The binder covers a mostly helical surface near the N-terminus of its target, the FAD assembly factor SdhE from Thiohalophilus. This surface mixes aromatic and charged side chains and extends onto an adjoining loop and a second helical stretch. The binder is a nanobody of 122 residues, numbered sequentially along its chain rather than by an antibody scheme. All structures and effects on binding here are computed, so they are presumably reasonable estimates, but none has been measured.

Target sequence: MTMLTDSTPEQSRIYWQCRRGMLELDLMLQPFVENHFTRLTQQQRDALATLLTYPDQQLLDYLLGYGVPHDKDVADVAEQIRNAAGT

Starting nanobody, which is the running best at the outset: QVQLQESGGGSVQAGGSLTLSCAASGYTDSTFVMGWFRQAPGKENEGVAAIFTGDGGTTYADSVKGRFTISRDNAKDTVYLRMNSLKPEDTAIYYCASFGKDPRRKSYRDYWGQGTQVTVSS

Co-folded model of the target and the binder:
Amino acid sequence: MTMLTDSTPEQSRIYWQCRRGMLELDLMLQPFVENHFTRLTQQQRDALATLLTYPDQQLLDYLLGYGVPHDKDVADVAEQIRNAAGT
Amino acid sequence: QVQLQESGGGSVQAGGSLTLSCAASGYTDSTFVMGWFRQAPGKENEGVAAIFTGDGGTTYADSVKGRFTISRDNAKDTVYLRMNSLKPEDTAIYYCASFGKDPRRKSYRDYWGQGTQVTVSS
């Protein structure tokens, strides 16, 4: 029987939200979702969804480490994205 | 290889309606979402509307909710964007997008149309 090869509805919606139109954001967010989303806990996935609600410049600042989100779970996910982009 | 062909763009008076269509050709069996982005002069790309193949769900930008409707012809890989109550700020190039996942790879495949101009004059 064919194994799952399609994105889940949750991952698909997140992937759509990662298209920001700003190159720096797209280069960090899209590979993170492609390569790491399935290993996130539900709590981390919810935090990622929250992070993606931020305006582009604020989001970029968080991903580059120029600020720290107030919510600890959101801050942890922002750090994970930053670290994945550096590897 | 997927190719996307947009149609339905043009000029319309404020308050008018247009329907965009986007026909996909080629391999599209791994597509999980199709939708529309737009880019106005001097602005960044904005996601406008999307329809997800898995559960048929839709999403819209806040700026178009209640005015735009995305739909999909289930027999074809074609999506439509019906745009009602058009405003001058809807003026933009509208790009169809189709995102999928190659069943043989773990990588995503993103396909984009060439864009169709929508101009709304007051």

In trial 1, how would binding shift if the binder took on F52Y in CDR2? It would probably weaken greatly. F52 lies against the target's S12, R13 and W16, whereas the tyrosine variant has no reliable modelled pose. Tyrosine adds only a hydroxyl, so this site may lack room or a hydrogen-bond partner for it. The change is dropped.

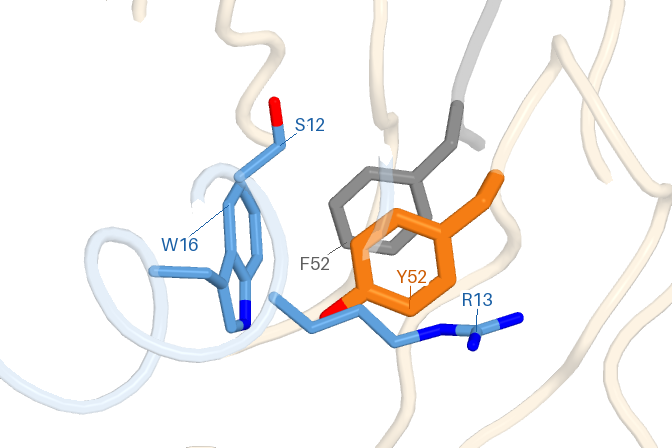
F52Y beside target S12, R13 and W16, with the old side chain gray, the new one orange and the target's residues blue. Only one of the repeated predictions is pictured each time, with dashes for its possible hydrogen bonds; only those that persist from model to model count as bonds in the text.

Would trial 2, combining G57I in CDR2 with F99M and S107R in CDR3, strengthen the binder's grip? No, the grip is predicted to weaken. Originally G57 grazes target R13, S107 grazes target E34, and F99 rests on target Y15, W16 and R19. Afterward the binder cannot be placed with confidence. No single change can be blamed, and the set is discarded.

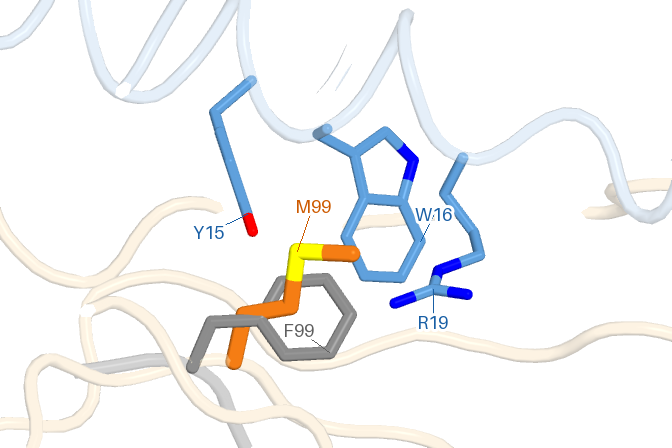
F99M beside target Y15, W16 and R19.

Is predicted binding better after F52L in trial 3, or not? It is much worse. The fit against target S12, R13 and W16 gives way to an uncertain pose. Leucine is hydrophobic but has no flat ring. Together with the tyrosine result, this suggests that the site needs phenylalanine's particular shape, and F52 stays.

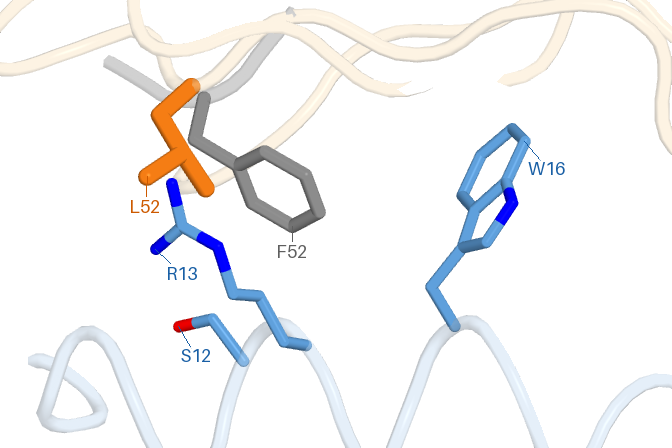
F52L laid onto the earlier design's pose, beside target S12, R13 and W16.

What would F99Y in CDR3 do to binding in trial 4? It would likely weaken it severely. F99 nestles among target Y15, W16 and R19, but no dependable pose emerges with Y99. A hydroxyl on the end of a rigid ring may be hard to accommodate between these large side chains. The starting design remains the running best.

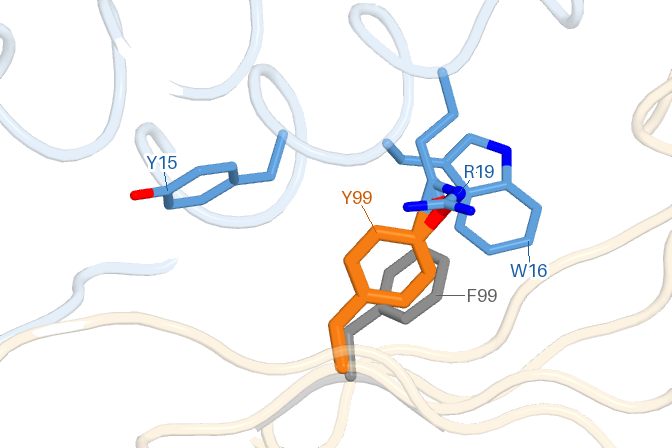
F99Y beside target Y15, W16 and R19.

Would D110I in CDR3 tighten the grip in trial 5? No, a large loss is predicted. D110 hydrogen-bonds to target Y15 and forms a salt bridge with target R19. Isoleucine can do neither, and the variant's placement is uncertain. The likely lesson is that these polar groups on the target need a polar partner, so D110 is retained.

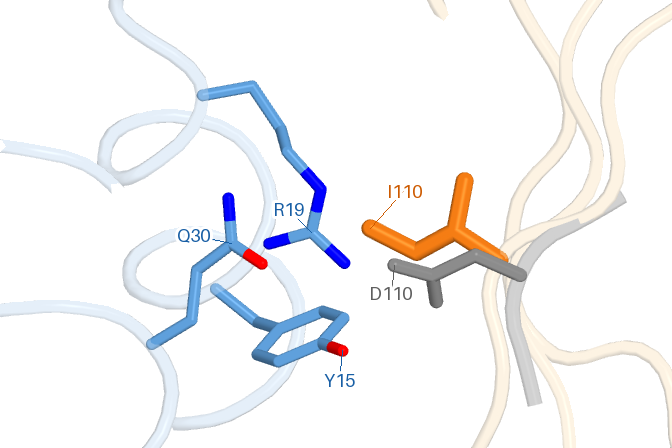
D110I laid onto the earlier design's pose, beside target Y15, R19 and Q30.

Does F32D in CDR1 leave binding better in trial 6, or not? Not better: it is predicted to be about the same. F32 leans on target S12 and Y15, while D32 instead hydrogen-bonds to target T5 and S7. Binder Y108 also loses its hydrogen bond to target Q11. The new polar contacts may roughly offset the losses, which suggests that this position needs no ring. The change is not adopted.

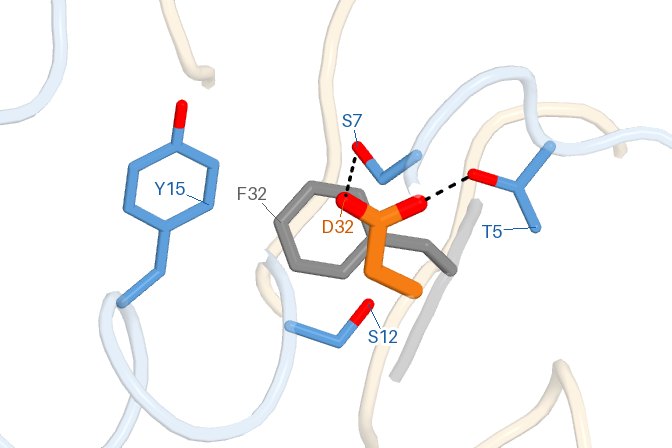
F32D beside target T5, S7, S12 and Y15.

How would binding respond to F99I in trial 7? It would probably stay about level. I99 keeps phenylalanine's contacts with target W16 and R19 but not with Y15. Binder D55 gains contact with target P9, while binder Y108 and D110 lose their hydrogen bonds to target Q11 and Y15, respectively. An aliphatic side chain thus seems acceptable at 99, but the running best is unchanged.

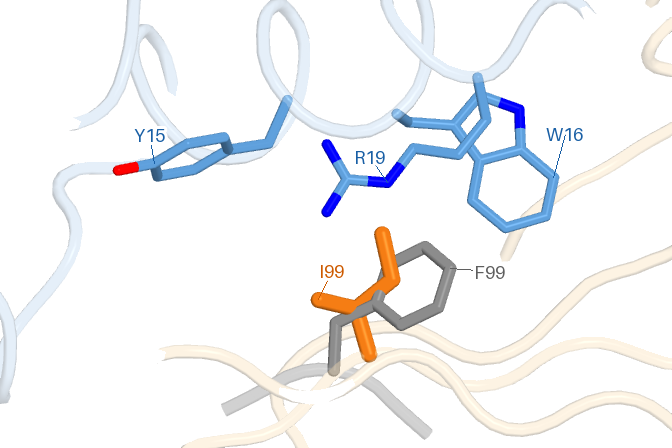
F99I beside target Y15, W16 and R19.

Would V33Y in CDR1 give a stronger hold in trial 8? No, the hold is expected to weaken. V33 sits against target W16, and the tyrosine variant lacks a trustworthy pose. A large ring probably crowds the space that the tryptophan occupies, and the change is left behind.

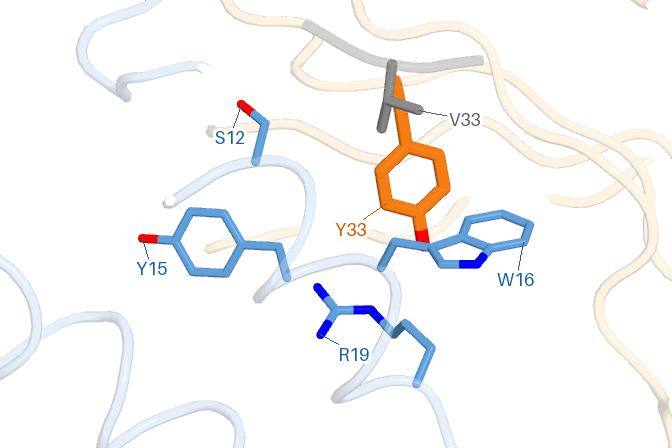
V33Y beside target S12, Y15, W16 and R19.

Is binding better after F99M alone in trial 9, or not? Better, yes, according to the prediction. M99 touches target Y15, W16 and R19 just as F99 does, and framework E44 of the binder gains contact with target D56, although both are acidic. These contacts hardly explain the gain, but flexible methionine may fit more comfortably than a rigid ring. The loss in trial 2 therefore seems to involve G57I, S107R or the combination. The F99M design becomes the running best.

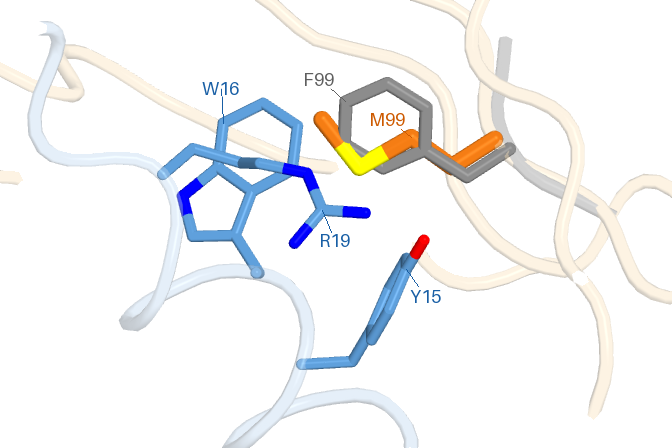
F99M beside target Y15, W16 and R19.

In trial 10, where would A97R, at the base of CDR3, take binding? It would likely weaken sharply. A97 makes no persistent contact with the target, and with R97 the complex has no convincing pose. A long, charged side chain may not fit among the neighbours it has in this design. The running best keeps A97.

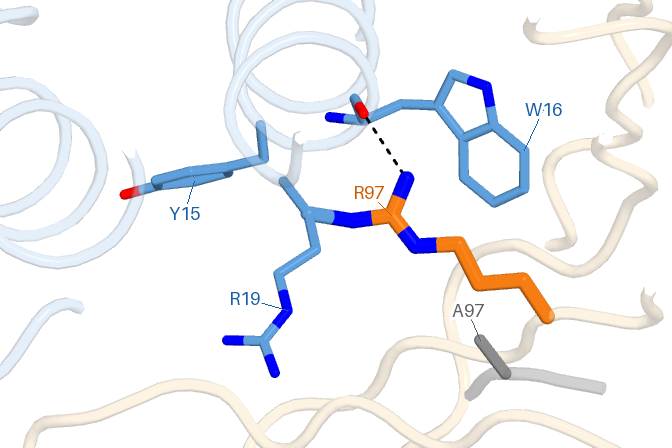
A97R beside target Y15, W16 and R19.

Would F32K, V33A and A97R together strengthen the grip in trial 11? Yes, binding is predicted to strengthen. Where F32 touches target S12 and Y15, K32 forms a salt bridge with target D6 and lies against S7. A33 still contacts target W16. R97 now rests along target W16 and R19 and hydrogen-bonds to the W16 backbone.

Elsewhere, binder M99 gains contact with target S12, and binder K101 and P103 reach target S7 and D6, respectively. Binder F37 and M99 lose touch with target R19, as does binder E44 with target D56. Since A97R alone fares badly, its effect appears to depend on its companions. Perhaps the smaller A33 makes room for it, though no variant isolates that idea. All three changes enter the running best.

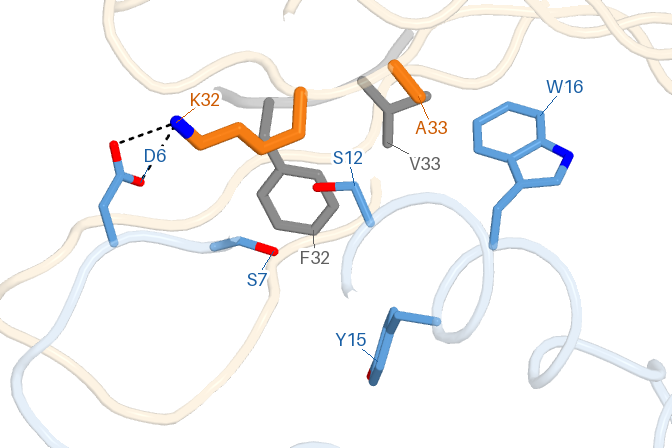
F32K and V33A beside target D6, S7, S12, Y15 and W16.

Is binding improved in trial 12 by F52W with the CDR3 changes P103L and Y108F, or not? It is computed to be far worse. W52 retains contact with target S12, R13 and W16. P103 touches target D6 and shares a backbone hydrogen bond with T5, whereas L103 touches target T8 instead. F108 keeps its contact with target Y15 and backbone bond to E34 but, lacking a hydroxyl, loses the hydrogen bonds to S7 and Q11. Binder K32 and K101 also part from target S7. Lost polar anchoring may contribute, but the changes cannot be separated, and none is kept.

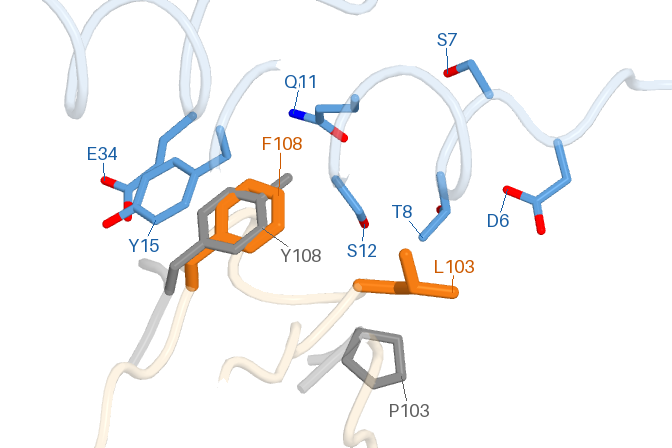
Y108F and P103L beside target D6, S7, T8, Q11, S12, Y15 and E34.

How would binding shift with Y108I alone in trial 13? It would probably fall a long way. Y108 hydrogen-bonds to target S7 and Q11, lies against Y15 and E34, and bonds to E34 through its backbone. I108 retains only the Y15 contact, and its backbone bonds to target R19 instead. Binder K32, K101 and P103 lose contacts near the target's N-terminus, and binder R97 comes close to the similarly charged target R19. Isoleucine seems too short and nonpolar to span this site, so Y108 stays.

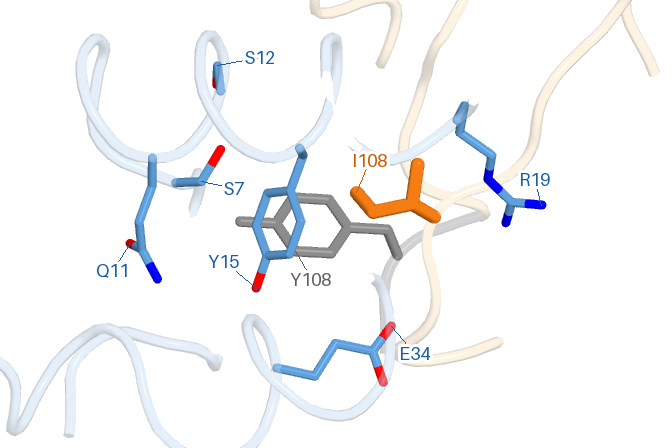
Y108I beside target S7, Q11, S12, Y15, R19 and E34.

Would Y108M firm up the grip in trial 14? No, it is predicted to loosen greatly. M108 preserves the contact with target Y15 and the backbone bond to E34, but not the hydrogen bonds to S7 and Q11. Binder K32 and K101 again withdraw from target S7. Every replacement tried at 108 removes the hydroxyl, suggesting that hydrophobic contact alone is insufficient. This change is also dropped.

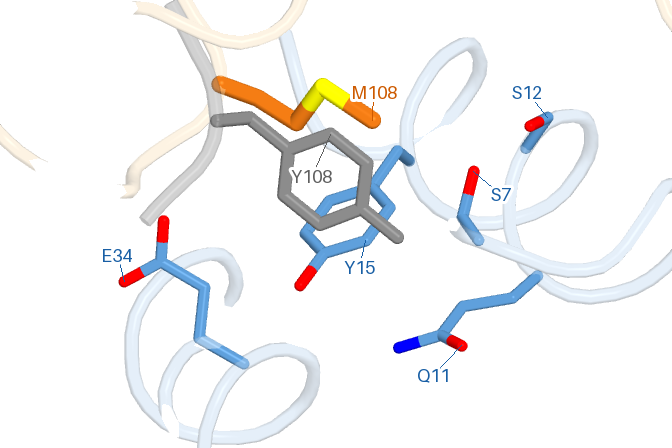
Y108M beside target S7, Q11, S12, Y15 and E34.

Is binding better after M99I in trial 15, or not? Yes, it is modelled as better. I99 stays against target Y15 and W16 but gives up methionine's contact with S12, and the binder shifts position. Binder Y108 gains hydrogen bonds to the side chain and backbone of target S12, while binder F52 loses touch with that serine. Binder K32 trades target S7 and the D6 salt bridge for contact with T8.

The more compact isoleucine may let the binder settle so that Y108 can engage the serine. Isoleucine brings no gain over phenylalanine in trial 7, so its value probably depends on the changes around it. M99I is carried forward.

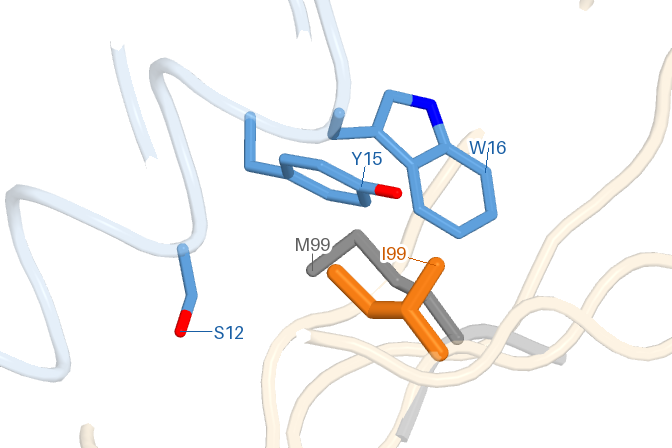
M99I beside target S12, Y15 and W16.

What would happen to binding in trial 16 with K106W in CDR3? It would likely weaken markedly. K106 sits near target R39, so removing its positive charge might seem helpful, yet the W106 variant has no reliable pose. Tryptophan's bulk or poor fit to this polar edge may outweigh any relief from repulsion. K106 is retained.

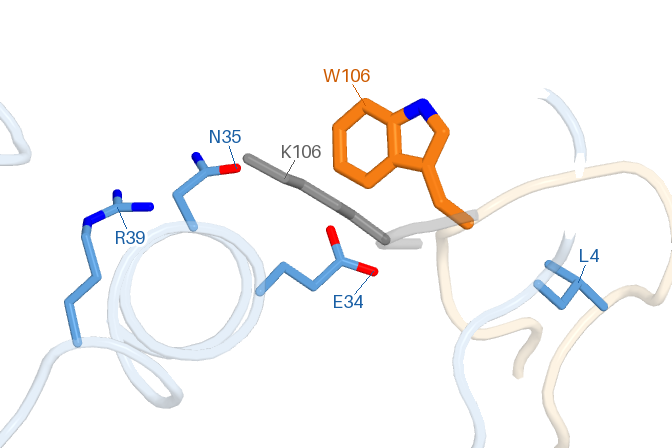
K106W beside target L4, E34, N35 and R39.

Would F52I, K106W and S107Q together strengthen the hold in trial 17? No, a steep drop is predicted. F52 rests on target R13 and W16, whereas I52 touches P9, S12 and R13 and leaves the tryptophan. W106 moves from the vicinity of target R39 to brush E34, which Q107 contacts more fully than S107 does. The binder shifts, and its R97 and Y108 lose their hydrogen bonds to the backbones of target W16 and S12. A looser enclosure of W16 is a plausible cause, but K106W is also harmful alone, so the blame cannot be assigned. The set is discarded.

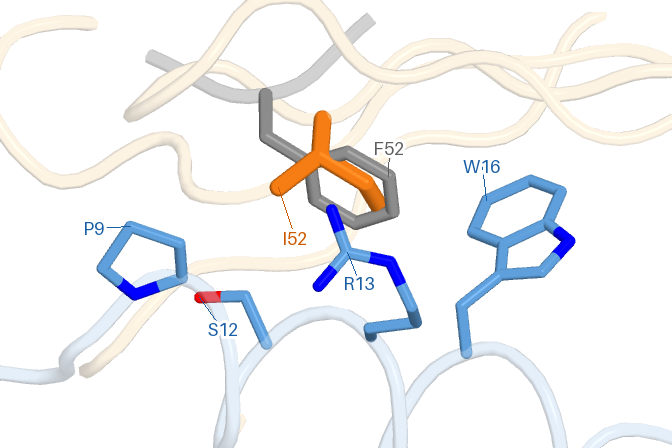
F52I beside target P9, S12, R13 and W16.

The overall best is the design from trial 15, which differs from the start by F32K, V33A, A97R and F99I. It is predicted to bind far better than the starting nanobody, and its interface is modelled with confidence.

Final sequence: QVQLQESGGGSVQAGGSLTLSCAASGYTDSTKAMGWFRQAPGKENEGVAAIFTGDGGTTYADSVKGRFTISRDNAKDTVYLRMNSLKPEDTAIYYCRSIGKDPRRKSYRDYWGQGTQVTVSS

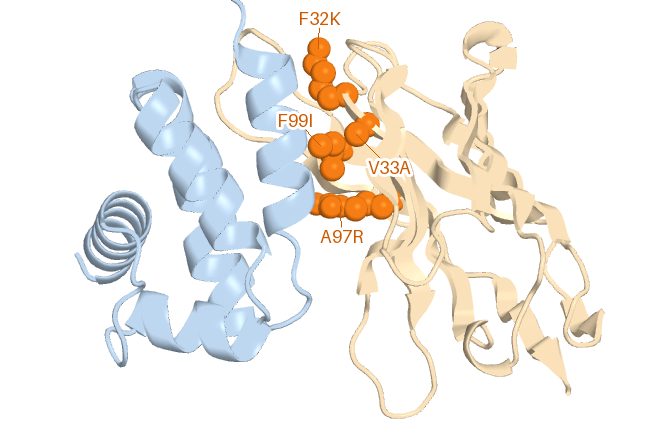
The whole final complex, with the target pale blue, the binder pale orange and the side chains that differ from the start as orange spheres.

The predictions favor a binder that encloses target W16 with A33, F37, A50, F52, R97 and I99. They prefer phenylalanine at 52, a small side chain at 33 and a nonaromatic, hydrophobic one at 99. Arginine at 97 is favored only in company with K32 and A33, and position 32 itself tolerates quite different side chains. Around this core, the favored design uses binder Y108 to hydrogen-bond to target S12, D110 to hydrogen-bond to target Y15, and D55 to pair with target R13, while framework F37 and W112 lie against target R19. The predictions argue against tyrosine at 33, 52 or 99, leucine at 52, tryptophan at 106, and nonpolar replacements for Y108 or D110.